Client: One glutamate on a target helix takes hydrogen bonds from a whole run of my nanobody's CDR2 backbone. The target is a SPOR domain-containing protein from Bacteroidota.

Target sequence: MKTWTLFLLLLMSGGVAFPQLNITYDLEKGITELLDLNQAAWEKVKKVDGYRIQIVSLSGTNSKMMVEKMQTEFDQKFPKITSYVTYFEPNFRLRVGDFRTKLDAYRFYREINAAYPGAFIIRDKIEYLFR

Starting nanobody: QVQLAETGGGLVQPGGARTLSCAASESISRFLPMGWYRQAPGKPRELVAEIFVFGSTNYGDSLKGRFTISRDNAANTVNLQMNNLAPEDTALYYCNAFGVWNAELLQYWGQGTQVTVSS

In silico complex, binder last:
């Protein structure tokens, strides 16, 4: 009953139980498995070529605050669409969505273009969950 | 050259109601938010209400839910419904709008309309 018992106790109990034996081998295996699962989760979300919709690009006094307020409204209205505020000097930009195709971007664009007449579809690196 | 014109001010009795209207010289769809501020004598200008393009609203803390802002795209106005008015609501009410010119955020103000609640 060497290291695996402590390894299991650490995994089951939050890692405080002691004090046996072949824990080093079993701990390394459990850590490796956790690292592999974490890596697999991160590899499921990748940045790829795709499309977003740019809502605004603003400069000037209070532009950051205004873009953030617009992001807040957007997120409340469209909770399933991810929004991104980024700085591209001298502007703060609000971009929305992670669309793999231009057609998918266009379908959402039609929902919002009356509210944001200056919005347009742009190629961008997007966050995409692979299966 | 954006111009904002407020209407609907005047004298009102305590407990009364009043609707303020703000008309813009351009389509209100060109502005990011529009809203209302007020200034009582000797006090700083304070936010009353603002409305964003999808209808999200933000209200000043002191209003106790008595005021409602709305957008009327057909009339090209932003309106402030004020209910249960009290003497402390006496102020000059200003329309406010944020627009964009050459990607720069700009702020526009009307001349104001006086609301006076008799004490």
């Amino acid at each position: 009953m060497k290291t695996w018992t402590l390894f299991l106790l650490l995994l089951m109990s939050g890692g405080v139980a002691f004090p046996q034996l072949n824990i080093t081998y079993d701990l390394e295996k459990g850590i490796t498995e956790l690292l592999d699962l974490n890596q697999a989760a991160w590899e499921k979300v990748k940045k790829v070529d795709g499309y977003r919709i740019q809502i605004v690009s603003l400069s000037g006094t209070n532009s950051k605050m205004m873009v953030e307020k617009m992001q807040t409204e957007f997120d409340q209205k469209f909770p399933k669409i991810t929004s991104y505020v980024t700085y591209f000097e001298p502007n703060f930009r609000l971009r929305v969505g992670d669309f793999r195709t231009k057609l998918d971007a266009y379908r959402f664009y039609r929902e919002i273009n009356a509210a944001y007449p200056g919005a347009f579809i742009i190629r961008d690196k997007i966050e995409y969950l692979f299966r | 050259q954006v111009q904002l014109a407020e209407t609907g001010g005047g004298l009102v009795q305590p407990g009364g109601a009043r609707t303020l209207s703000c008309a813009a010289s351009e389509s209100i769809s060109r502005f990011l938010p529009m809203g209302w501020y007020r200034q009582a004598p000797g006090k700083p200008r304070e936010l009353v209400a603002e409305i964003f393009v999808f209808g999200s609203t933000n209200y000043g803390d002191s209003l106790k839910g008595r005021f409602t802002i709305s957008r009327d795209n057909a009339a090209n106005t932003v309106n402030l419904q004020m209910n249960n008015l009290a003497p402390e609501d006496t102020a000059l009410y200003y329309c406010n709008a944020f627009g964009v010119w050459n990607a720069e955020l700009l702020q526009y103000w009307g001349q104001g309309t006086q609301v006076t609640v008799s004490s």

Consultant: That is the target's Glu73, numbering sequentially along each chain, with no antibody scheme. Nearby, the binder's CDR1 and CDR3 cover the target's Leu58 and Met66. All structures and binding effects here come from computation, not measurement.

Client: The binder's Phe54 bonds to the target's Glu73 through its backbone and packs against Glu73, Lys77, Phe78, Ile112, Ala115 and Tyr116. Is binding lost with Phe54 to Trp?

Consultant: No, it's predicted to be preserved. Trp meets the target's Met70, Ala115 and Tyr116 but gives up the Glu73 bond. New CDR3 packing may compensate. The starting design remains the running best.

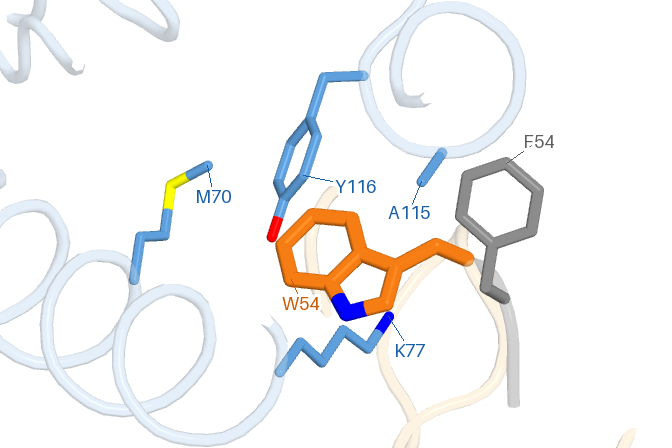
Phe54 to Trp near the target's Met70 and Tyr116, with the old binder laid onto the new pose, the old side chain gray, the new one orange and target residues blue. Dashes in these pictures mark polar contacts in a single prediction; the description keeps to bonds found in a majority of the models.

Client: The binder's Val53 also has a backbone bond to the target's Glu73, and touches Ala115 and Tyr116. Characterise the effect of Val53 to His.

Consultant: Unfavourable: predicted binding suffers. His bonds to the target's backbone at Ala114 and Ala115, but binder positions 53, 55 and 56 lose their Glu73 bonds, probably a poor exchange.

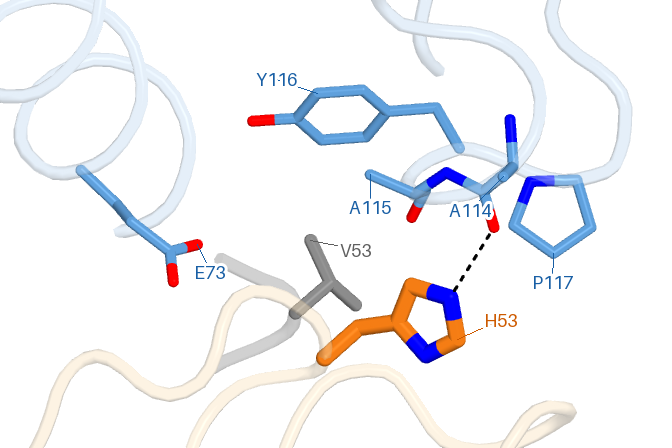
Val53 to His beside the target's Glu73, Ala114 and Ala115.

Client: In CDR3, Leu105 pairs backbone to backbone with the target's Ser59 and packs against Asn62 and Met66. Would ordering Leu105 to Phe give me a better binder?

Consultant: No, a worse one is expected. The pose shifts, Phe lands on the target's Val56, and the binder's Ala103 and residue 105 both lose their backbone pairing with Ser59. The ring seems too bulky for the original seat.

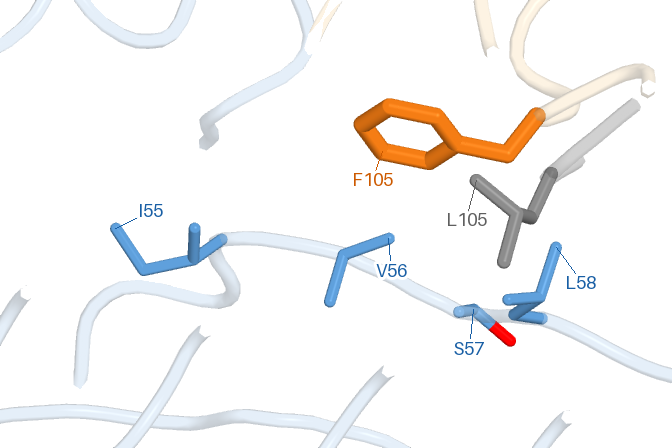
Leu105 to Phe near the target's Val56 and Leu58, with the old binder laid onto the new pose.

Client: Back to the binder's Phe54, lying among the target's Phe78, Ile112 and Tyr116. Following Phe54 to Asp, how does the mutant compare with the running best?

Consultant: It is predicted to bind far worse, and no reliable pose emerges. A carboxylate is probably unwelcome in a largely hydrophobic pocket next to the target's acidic Glu73.

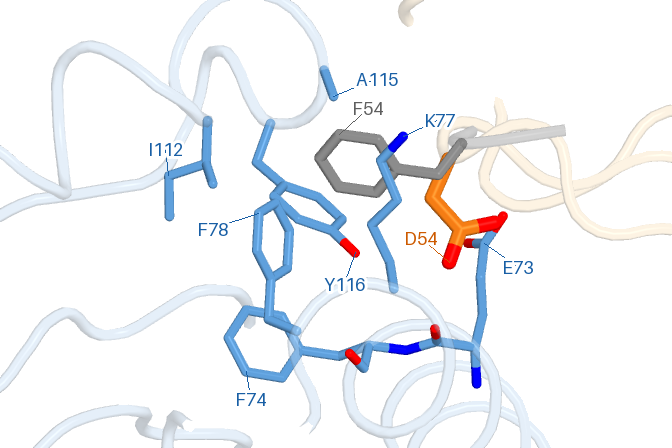
Phe54 to Asp, laid onto the earlier pose, among the target's Glu73, Phe78 and Tyr116.

Client: The binder's Phe52 rests on the target's Lys69 and Glu73. Does Phe52 to Tyr reduce binding?

Consultant: Yes, the prediction is that it does. Tyr touches the same residues, so the contacts don't explain the decline.

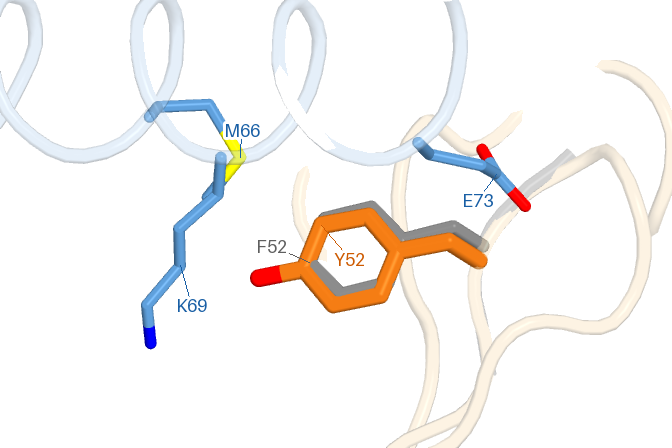
Phe52 to Tyr beside the target's Lys69 and Glu73.

Client: In CDR3, Phe98 lies against the target's Met66. Is binding lost with Phe98 to Tyr?

Consultant: No, it's predicted to be gained. Tyr keeps that contact, and the binder's Phe52 now reaches Met66 too. The hydroxyl shows no bond to the target, so snugger packing is only a tentative explanation. This mutant becomes the running best.

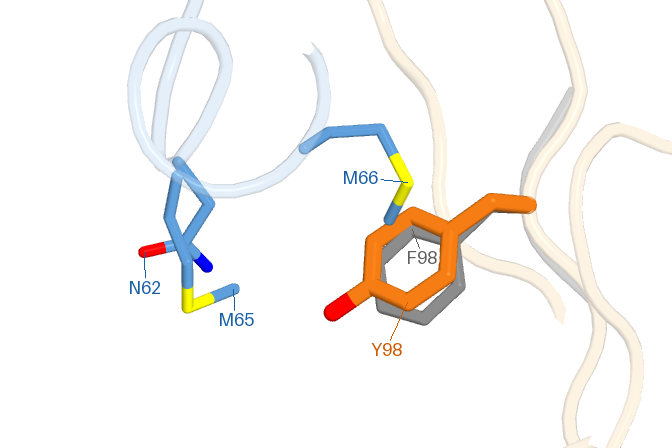
Phe98 to Tyr near the target's Asn62, Met65 and Met66.

Client: The binder's Glu50 forms a salt bridge with the target's Lys69 in the starting design. Characterise the effect of Glu50 to Gln.

Consultant: Strongly unfavourable: modelled binding suffers badly. Gln makes no lasting contact with the target. It is about Glu's size but neutral, which suggests the charge matters.

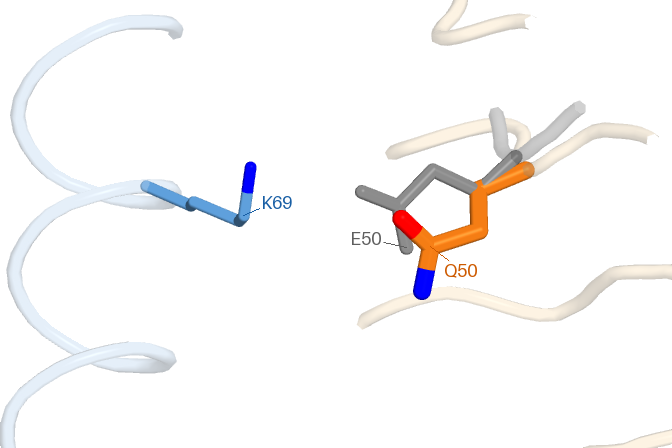
Glu50 to Gln opposite the target's Lys69.

Client: The binder's new Tyr98 sits on the target's Met66. Would ordering Tyr98 to Ile give me a better binder than I have now?

Consultant: No, a much worse one is expected, with no dependable pose. Phe and Tyr both offer a flat ring to the methionine, which a shorter, branched side chain probably cannot replace.

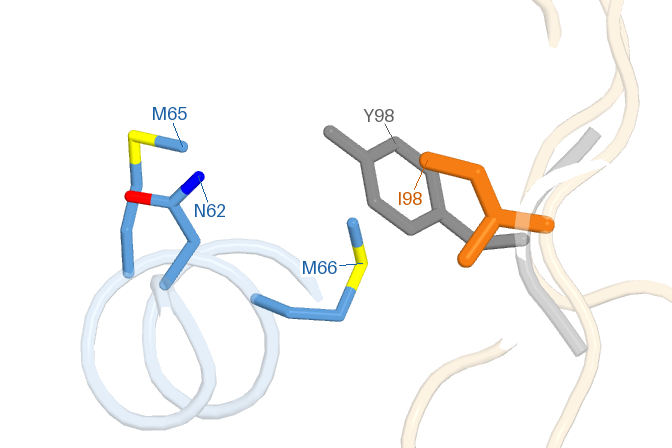
Tyr98 to Ile near the target's Asn62, Met65 and Met66.

Client: Take the binder's Glu50 again, the partner of the target's Lys69. Following Glu50 to Ser, how does the mutant compare with the running best?

Consultant: It is computed to bind far worse, and its placement is uncertain. Ser lacks both reach and charge, which fits the reading from Gln.

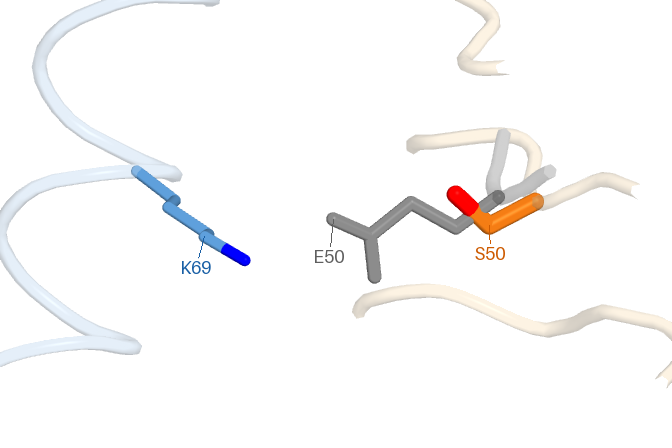
Glu50 to Ser opposite the target's Lys69.

Client: In CDR1, Pro33 touches the target's Met66. Does Pro33 to Glu reduce binding?

Consultant: Yes, it reduces predicted binding. Glu still touches Met66 and adds a salt bridge to the target's Lys69, while the binder's Tyr98 bonds to Asn62. But the binder's Phe52 leaves Met66, and holding a charge against methionine may cost more than the new bonds repay.

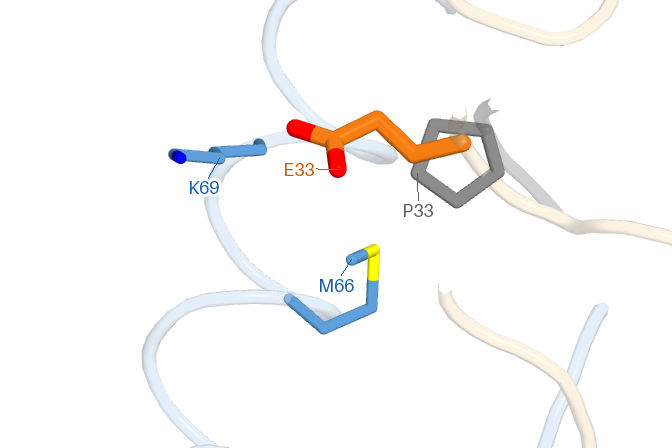
Pro33 to Glu beside the target's Met66 and Lys69.

Client: In the running best, Phe54 bonds to the target's Glu73 and packs against it, Lys77, Phe78, Ala115 and Tyr116. Is binding lost with Phe54 to Leu?

Consultant: No, the models show a gain. Leu keeps the backbone bond and all those neighbours except Ala115, though the binder's Phe52 slips off Met66. A smaller hydrophobic side chain may fit the pocket more comfortably. Leu54 joins Tyr98 in the running best.

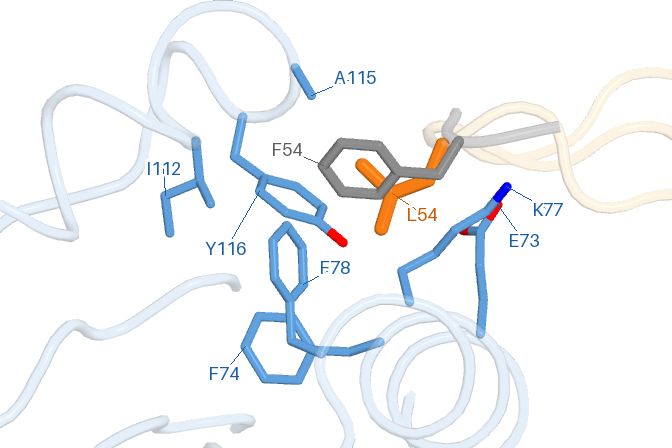
Phe54 to Leu among the target's Glu73, Lys77, Phe78 and Tyr116.

Client: Next door, the binder's Val53 has its backbone bond to the target's Glu73 and its contacts with Ala115 and Tyr116. Characterise the effect of Val53 to Pro.

Consultant: Favourable: predicted binding improves. Pro has no backbone NH for Glu73 and touches only Tyr116, but the binder's Leu54 now reaches the target's Phe74. The ring may fix the loop in a shape that seats the leucine better. Pro53 is carried forward too.

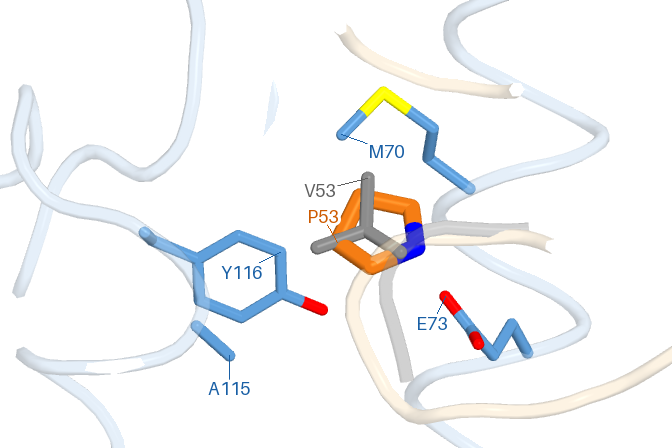
Val53 to Pro near the target's Glu73, Ala115 and Tyr116.

Client: The binder's Pro33 still rests on the target's Met66. Would ordering Pro33 to Val give me a better binder?

Consultant: No, an equivalent one is expected. Val keeps the contact, and the binder's Leu32 and Leu105 pick up the target's Val56 and Asn62 respectively. Either small nonpolar residue seems to serve, and Pro33 stays.

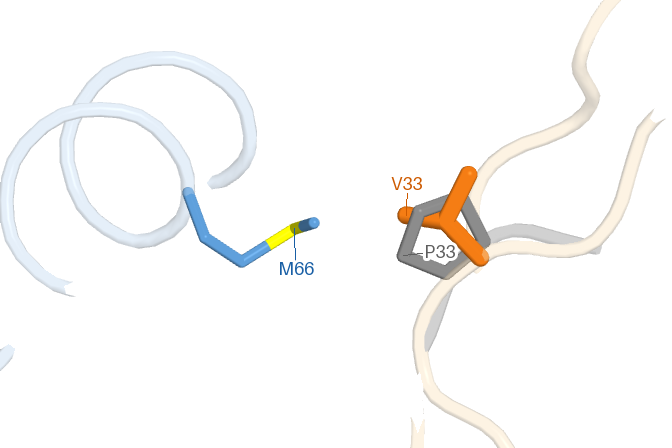
Pro33 to Val against the target's Met66.

Client: The binder's Leu54 bonds to the target's Glu73 and packs against it, Phe74, Lys77, Phe78 and Tyr116. Following Leu54 to Ile, how does the mutant compare with the running best?

Consultant: It binds far worse in the prediction. Ile keeps Lys77, Phe78 and Tyr116 but misses Phe74, and binder positions 54 to 56 lose their backbone bonds to Glu73. Branching next to the backbone probably distorts the loop.

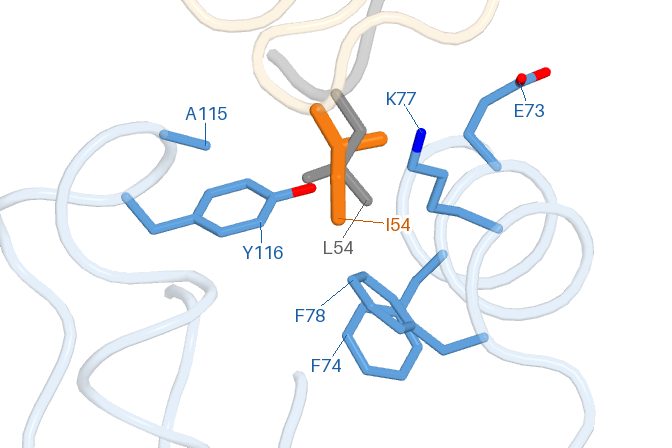
Leu54 to Ile among the target's Glu73, Phe74, Phe78 and Tyr116.

Client: Starting from that same leucine, in the target's pocket between Glu73 and Tyr116, does Leu54 to Gly reduce binding?

Consultant: Yes, a large drop is predicted. Gly only grazes the target's Lys77 and Ala115, the loop's backbone bonds to Glu73 go, and the binder's Pro53 leaves Tyr116. The side chain seems to anchor the whole loop.

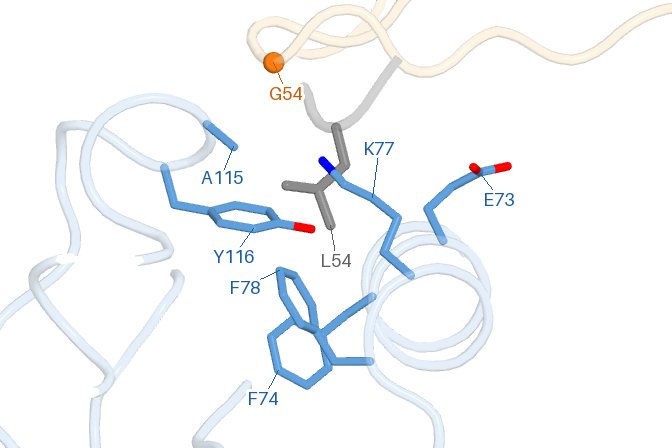
Leu54 to Gly near the target's Glu73, Lys77 and Ala115.

Client: In CDR1, Leu32 packs against the target's Leu58 and Met70. Is binding lost with Leu32 to Arg?

Consultant: Yes, computed binding declines steeply, leaving no trustworthy pose. A long, charged side chain probably cannot be buried in that hydrophobic patch.

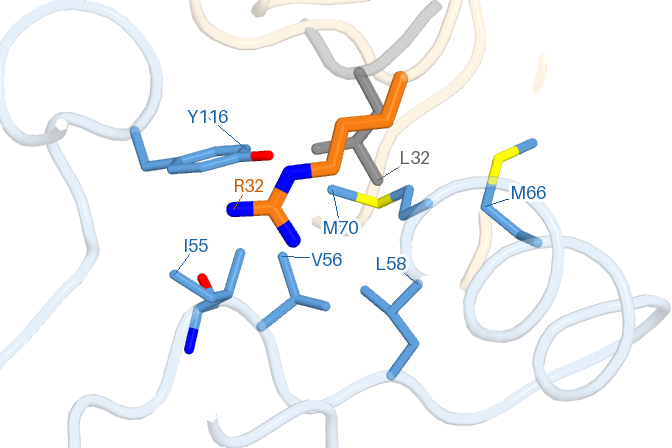
Leu32 to Arg, laid onto the earlier pose, near the target's Leu58 and Met70.

Client: The binder's Pro53 touches the target's Tyr116. Characterise the effect of Pro53 to Trp.

Consultant: Very unfavourable: predicted binding suffers heavily. Trp spreads across the target's Met70, Tyr116 and Pro117, but the binder's Leu54 loses Phe74 and Phe78. The bulk may lever its neighbour partly out of the pocket.

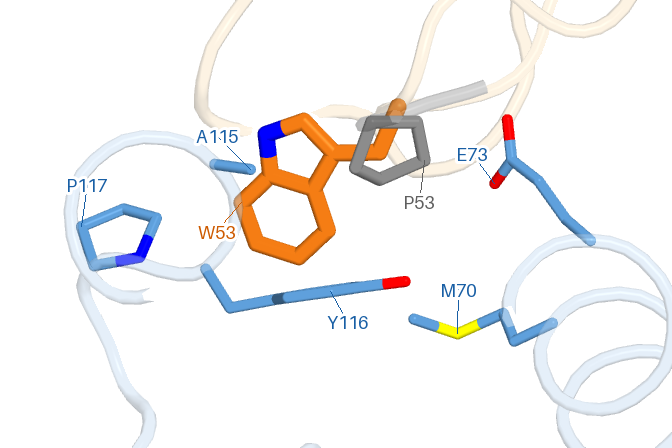
Pro53 to Trp beside the target's Met70, Tyr116 and Pro117.

Client: With Pro53 beside it, the binder's Leu54 holds the target's Glu73 and reaches Phe74 and Phe78. Would ordering Leu54 to Phe give me a better binder?

Consultant: No, a far worse one is expected. Phe keeps the Glu73 bond and adds the target's Ile112 and Ala115, but misses Phe74. The contacts hardly explain so large a drop; perhaps a loop stiffened by proline has less freedom to accommodate the ring.

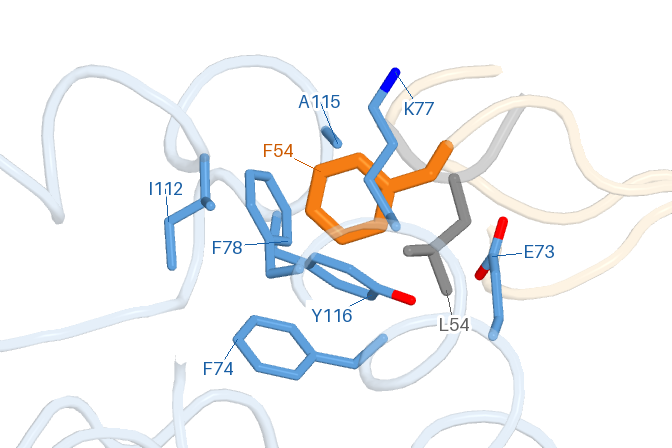
Leu54 to Phe among the target's Phe74, Ile112, Ala115 and Tyr116.

Client: Which design is best overall?

Consultant: The one with the mutations Val53 to Pro, Phe54 to Leu and Phe98 to Tyr. It is predicted to bind far better than the starting design, with a confidently modelled interface.

Final sequence: QVQLAETGGGLVQPGGARTLSCAASESISRFLPMGWYRQAPGKPRELVAEIFPLGSTNYGDSLKGRFTISRDNAANTVNLQMNNLAPEDTALYYCNAYGVWNAELLQYWGQGTQVTVSS

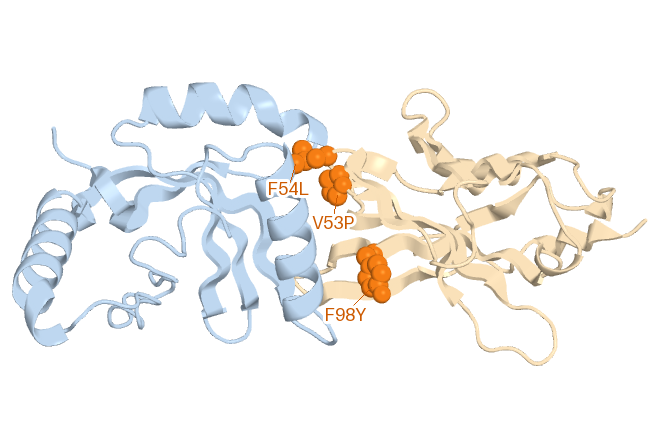
The whole final complex, with the target pale blue, the binder pale orange and the side chains that differ from the start as orange spheres.

Client: What does this target want from a binder?

Consultant: The predictions favour a CDR2 loop whose backbone at positions 54 to 56 bonds to the target's Glu73, with Leu54 in the pocket lined by the target's Phe74, Lys77, Phe78 and Tyr116. Beside it they favour compact Pro at 53, and Phe over Tyr at 52.

Around the target's Leu58, Met66 and Met70, they favour the binder's Leu32, a small nonpolar residue at 33 and an aromatic ring at 98, preferably Tyr. Leu105 suits the CDR3 backbone pairing with the target's Ser59. They also favour keeping the binder's Glu50, although its salt bridge to Lys69 is not evident in the final model.

They disfavour Arg at 32, Glu at 33, Gln or Ser at 50, Ile at 98 and large rings at 53 or 105. At 54 they disfavour Asp, Gly, Ile and a return to Phe. Above all, they count against extra contacts that come at the cost of the backbone bonds to the target's Ser59 or the seating of the binder's Leu54.